The target is a carboxypeptidase regulatory-like domain-containing protein from a Planctomycetota bacterium.

Target sequence: MTASRFPAALLVGLVAFAGCNARTGSISGTVTVDGVPIGNGSVTIVGAQGTPASASIVAGEYRVEKVPIGPARIAVRSLPPPSMMAPPPKPGSGDGPATVPPTFEPLPDRYLTPEQSGLSLEVVAGEQQHDITVTAK

Starting nanobody, numbered sequentially along the chain: EVQLVESGGGLVQPGGSLRLSCAASGYNLKDSMVGWYRQAPGKGREFVAAILDEYITEYADSVKGRFTISRDNSKNTVYLQMNSLRAEDTAVYYCAALLDERKPLAYWGQGTQVTVSS

Here is the predicted structure of the unmutated complex.
């Protein structure tokens, strides 16, 4: 009778495996600050189980994949592109102009944490469009 | 009082590996954007890799698949693992961190030399 118990456990294992893959959504959309697209930054989506998923904002657009289904909270950062950060002249290596990064305005601190942002969505299976609107103050 | 110190550079043969470290003191790097940049003799500085937050990394096309950036918050250190090194990777490597998002204030290390030659 031990064989019937073990085969059933193996079948339960297969079901658990399928459940893990079938329960996510992909979210895409735009991010705007006072109606103006954010050029560069990040979006983090945290579901009810607390598992975060993140993506870059590029030219005001984002796509976060494999987010667990259910209620989720969102955090947003506006960041300078890494390619625009220039090091200062090297000590002792001779002269060279340093490229000063352009002035950059971050978002209010509340957007840095999913719990304080006021941004949320209900994640559903498959593809979902969700545009994020934030304010500079 | 904020300092970034790069280490791990040296002389290596083509196809070899090095791991660069960027250790911070006076500030916690956990939530900072941290990047690696390099400058070869007679060339401008170029972006290599960045970690934007805990989950998001970016790489220059010339290093994708060969270099990996990571962060160890318990050591307040960001790493650049460099594999399959080539002669064109020879440069001084700098790390930089954006510590005040409200102003474009970045802190830079002194650099570490990487030389790839036979």

All structures described here, and all gains, losses and ties in binding, were computed rather than measured.

## Step 1: D31→L/Y55→F/L98→F

The binder's D31 in CDR1 made a backbone hydrogen bond with target R77, Y55 in CDR2 lay against target P52 and S54, and L98 in CDR3 against target P80 and M85. The three mutations made for a worse predicted binder and were dropped. The complex could not be modelled reliably, so contacts offered no explanation.

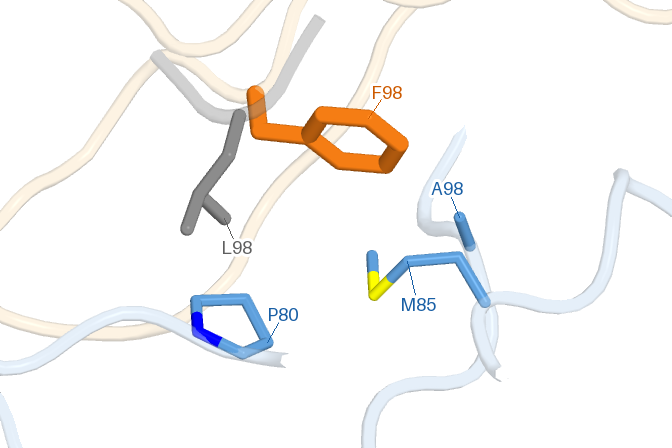
L98→F near target P80, M85 and A98, with the old side chain gray, the new one orange and the target's residues blue. Only one of the repeated predictions is pictured each time, with dashes for its possible hydrogen bonds; the discussion ignores those that don't recur across predictions.

## Step 2: L52→I

In CDR2, L52 touched target L79 and made a backbone hydrogen bond with target R77. Predicted binding held about level, and the starting design stayed. Isoleucine only grazed the target, and the binder's D53 and I56 lost target S42, suggesting that these contacts counted for little.

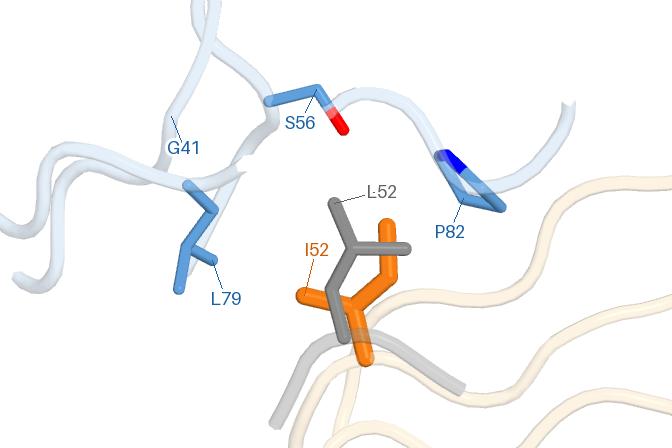
L52→I beside target S56, L79 and P82.

## Step 3: L52→V/I56→L/A106→V

L52 was mutated again, together with I56, which covered target S42, S54 and A55, and CDR3's A106, which scarcely reached target M85. The model suggested tighter binding, and this became the best design so far. V52 met target P82, L56 lay along target S54 to S56, and V106 reached M85. Fuller hydrophobic cover of P82 and M85 may have helped, though no mutation could be credited alone.

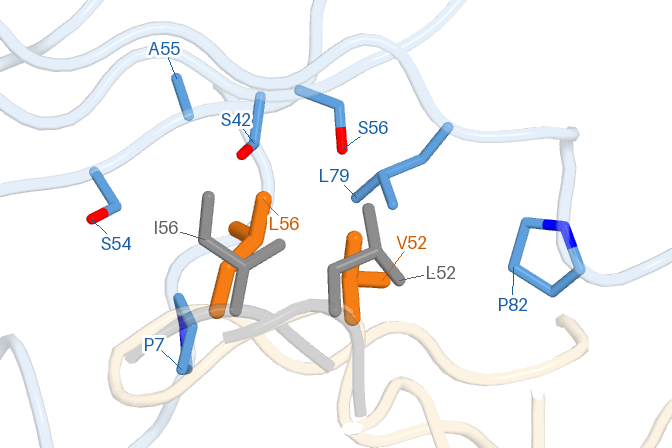
I56→L/L52→V with target S42, S54, A55, S56, L79 and P82.

## Step 4: D53→T/P104→W

The binder's D53 hydrogen-bonded to target S42, and its CDR3 residue P104 touched target V100 and F104. Under the two mutations, computed binding was better, and both were carried forward. T53 made only glancing contact and binder D31 lost its bond to target R77, but W104 spread across target P80, M84, M85 and V100. Burying that nonpolar patch seemed the likelier source of the gain, although the mutations were not separated.

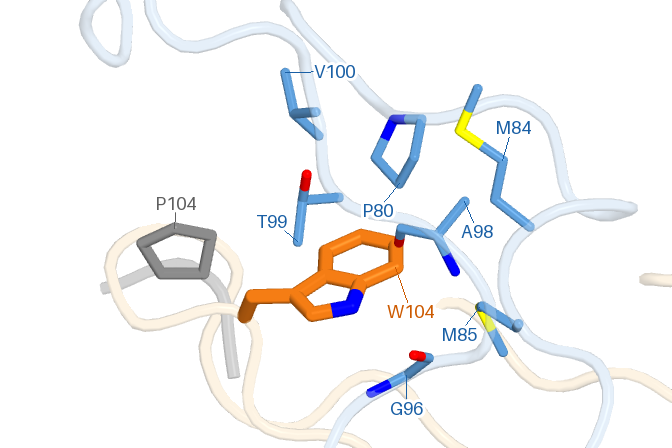
P104→W among target P80, M84, M85 and V100.

## Step 5: L56→S

The binder's L56 rested on the target strand at S54, A55 and S56. The predicted change in binding was essentially nil, and leucine was retained. Serine hardly touched the target, but the pose shifted, with binder T53 bonding to target S56 in place of binder E58. Such rearrangements may have offset the lost packing.

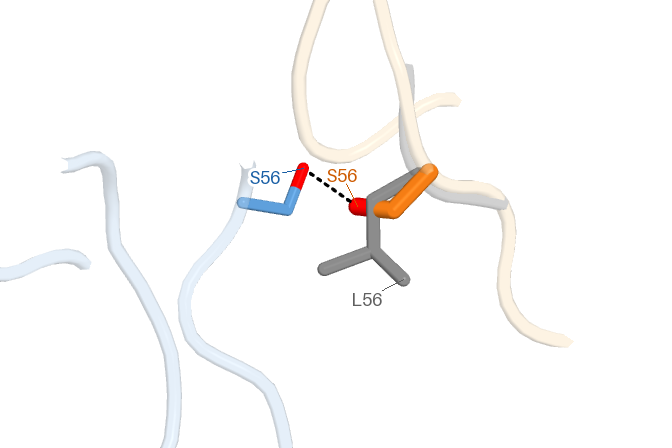
L56→S near target S56, with the old binder laid onto the new pose.

## Step 6: E101→L

In CDR3, E101 formed a salt bridge with target R77. With leucine there, the binder's hold was predicted to tighten, making this the best design so far. L101 settled against target P80, F104 and P106, while binder R102 gained a salt bridge to target E105. Burying leucine among these rings probably repaid more than the old ion pair, since charges are costly to strip of water.

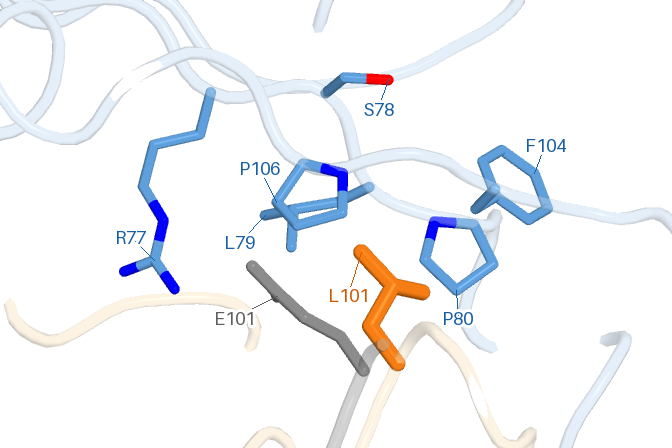
E101→L with target R77, P80, F104 and P106.

## Step 7: M33→F/Y55→F/A96→Y

CDR1's M33 spanned target L79, P80, P82 and M85, while binder Y55 touched target P52 and binder A96 just brushed M85. The set made for a far worse binder in the prediction and was discarded. F55 kept P52 and Y96 reached M85, but F33 retained only M85, and framework Y37 lost target P82. The rigid rings may have crowded a surface that flexible methionine could follow.

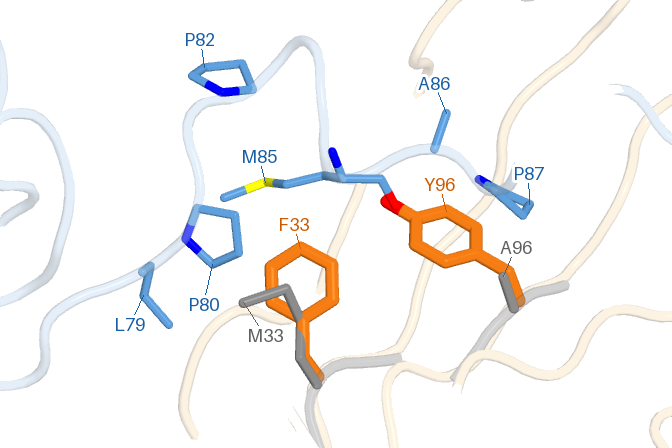
M33→F/A96→Y around target L79, P80, P82 and M85.

## Step 8: R102→V/W104→K

The binder's R102 paired with target E105 and touched P106, while its W104 covered target P80, M84, M85 and P101. Modelled binding worsened, and neither mutation was kept. V102 preserved only the P106 contact. K104 turned toward target A98, V100 and P102 and bonded to the backbone of target F104. Losing the salt bridge, uncovering the methionines, or both could account for the decline.

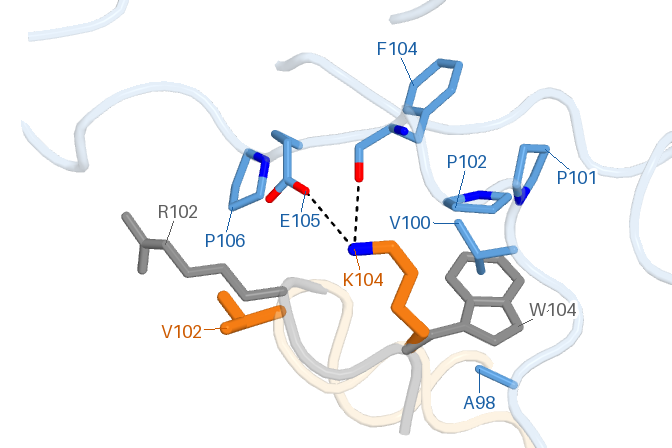
W104→K/R102→V with target A98, V100, P102, F104, E105 and P106.

## Step 9: Y55→R/L56→F/R102→Y

The binder's Y55 and L56 lay against target P52 and the S54 to S56 strand, and its R102 against target E105 and P106. The model pointed to much weaker binding, so the set was rejected. R55 barely reached the target, and F56 moved to target V58. Y102 touched target P106, D109 and L112 and bonded to the L107 backbone, which apparently could not make up for the lost salt bridge and displaced CDR2 contacts.

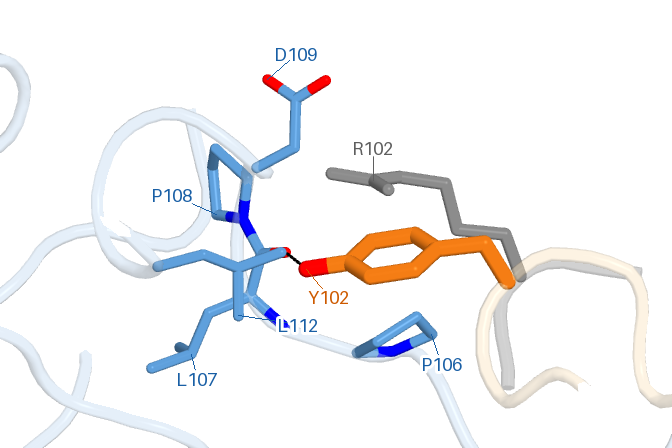
R102→Y near target P106, L107, D109 and L112, with the old binder laid onto the new pose.

## Step 10: L56→E/R102→L

These mutations replaced the binder's leucine on target S54 to S56 and its arginine paired with target E105. Under them, predicted binding was far worse, and both were dropped. E56 hydrogen-bonded to the side chain and backbone of target S56. L102 kept target P106 without the salt bridge, and binder L101 lost P106. The new bonds perhaps failed to offset that weakening of CDR3, or the cost of desolvating glutamate.

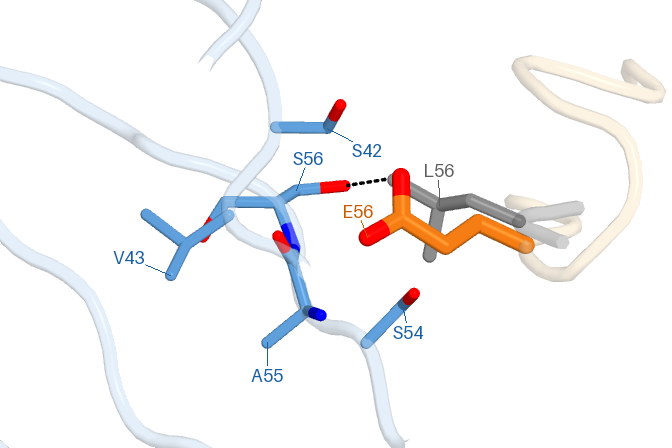
L56→E beside target S54, A55 and S56.

## Step 11: T53→Y/L98→F/L101→F

The binder's T53 touched target R77, its L98 sat on target P80 and M85, and its L101 on target P80, F104 and P106. The computed change was a large drop in binding, and the mutations were abandoned. No trustworthy pose emerged, leaving crowding around P80 as only a guess.

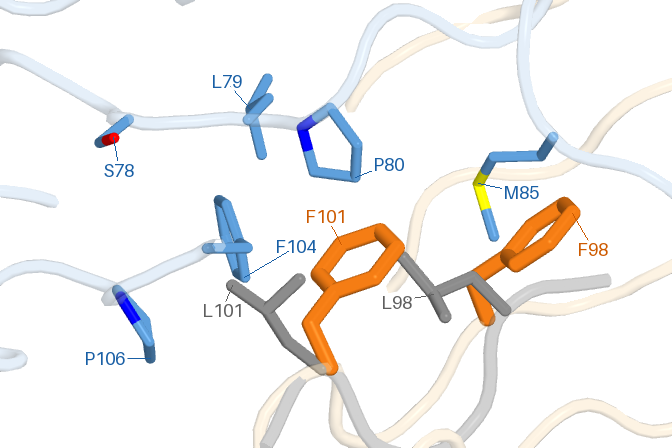
L101→F/L98→F near target P80, M85, F104 and P106.

## Step 12: L56→V/W104→G

The binder's L56 followed target S54 to S56, and its W104 covered target P80, M84, M85 and P101. With both shortened, the hold was expected to loosen greatly, so neither change was adopted. V56 kept only S54, G104 made just a backbone bond with target V100, and framework Y37 and R45 lost target P87. Since serine had been tolerated at binder position 56, removing tryptophan was probably the main cost.

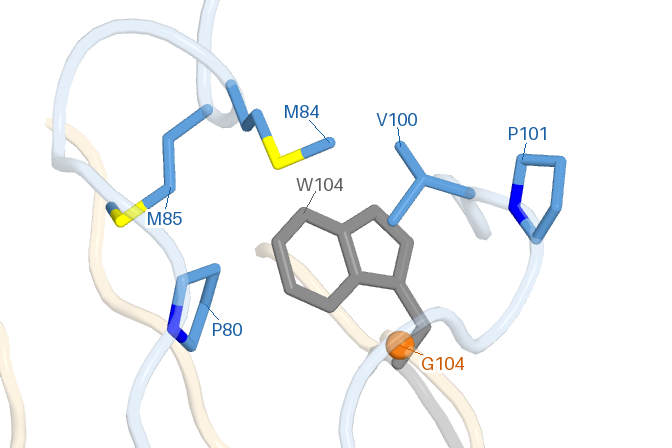
W104→G with target P80, M84, M85, V100 and P101.

## Step 13: G35→N/Y55→V/L101→F

CDR1's G35 lay just at the edge of target M85, binder Y55 touched target P52, and binder L101 met target P80, F104 and P106. The combination made for a much poorer predicted binder and was set aside. N35 reached M85 and V55 touched target P52 and A53, but F101 moved to target R77, L79 and L112. Binder M33 and A50 also lost target P82, so disturbed packing at both sites was a likely cause.

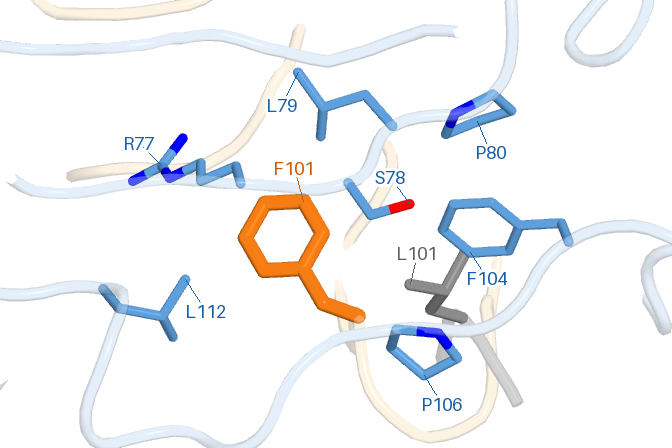
L101→F among target R77, L79, P80, F104, P106 and L112.

## Step 14: A50→Y

A50, at the start of CDR2, sat directly against target P82. Predicted binding worsened sharply, and alanine stayed. The model gave no dependable pose to inspect, but a tyrosine ring may simply have left no room for the proline.

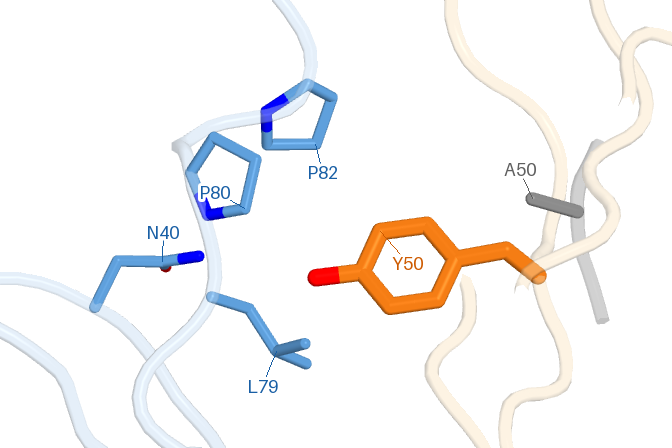
A50→Y near target L79, P80 and P82.

## Step 15: L101→Y

The binder's L101 nestled among target P80, F104 and P106. With tyrosine in place, the binder was predicted to bind less well, and leucine was kept. Y101 touched target S78, L79 and P106 and bonded to the S78 backbone, but left P80 and F104. Binder R102 traded target E105 for D109, and binder W104 lost target M85. Like phenylalanine before it, tyrosine seemed a poor fit for leucine's niche.

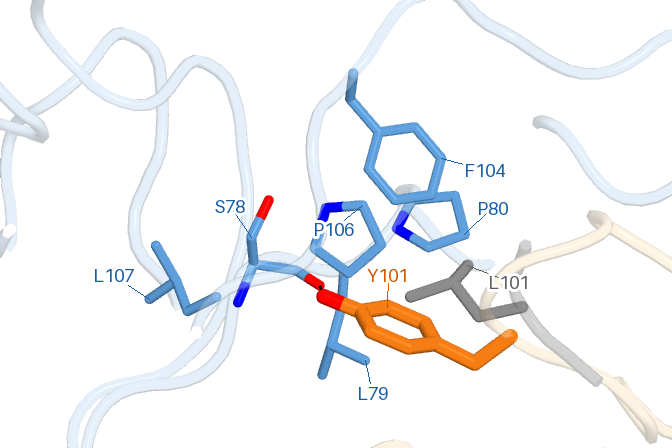
L101→Y with target S78, L79, P80, F104 and P106.

## What the predictions favor

The best design overall came from step 6 and carried L52→V/D53→T/I56→L/E101→L/P104→W/A106→V. It was predicted to bind far better than the start, with moderate confidence in its modelled interface.

Final sequence: EVQLVESGGGLVQPGGSLRLSCAASGYNLKDSMVGWYRQAPGKGREFVAAIVTEYLTEYADSVKGRFTISRDNSKNTVYLQMNSLRAEDTAVYYCAALLDLRKWLVYWGQGTQVTVSS

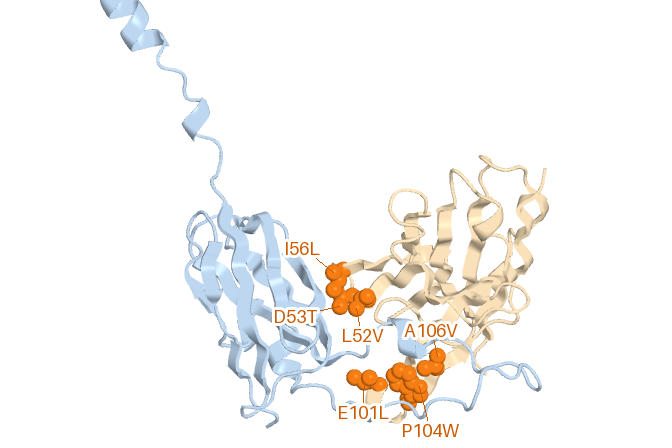
The final complex, with the target pale blue, the binder pale orange and the mutated side chains as orange spheres.

The predictions favor close hydrophobic cover of the target's proline- and methionine-rich stretch from P80 to P89. On the binder, flexible M33, small A50 and V52 surround target P82 together with Y37, F47 and E58. L98, V106 and the broad ring of W104 cover target M85, while framework R45 and W108 line target A86 to P88.

Beside that core, the models prefer leucine at binder position 101 against target P80, F104 and P106. They also appear to favor arginine at 102 opposite target E105, though it was never changed alone. Binder positions 52 and 56 each tolerated a single substitution.

The changes to avoid are tyrosine at binder positions 50 and 101 and, on the evidence of combined mutations only, phenylalanine at 33, 98 or 101 and loss of W104. New hydrogen bonds did not rescue predicted binding when the nonpolar packing was disturbed.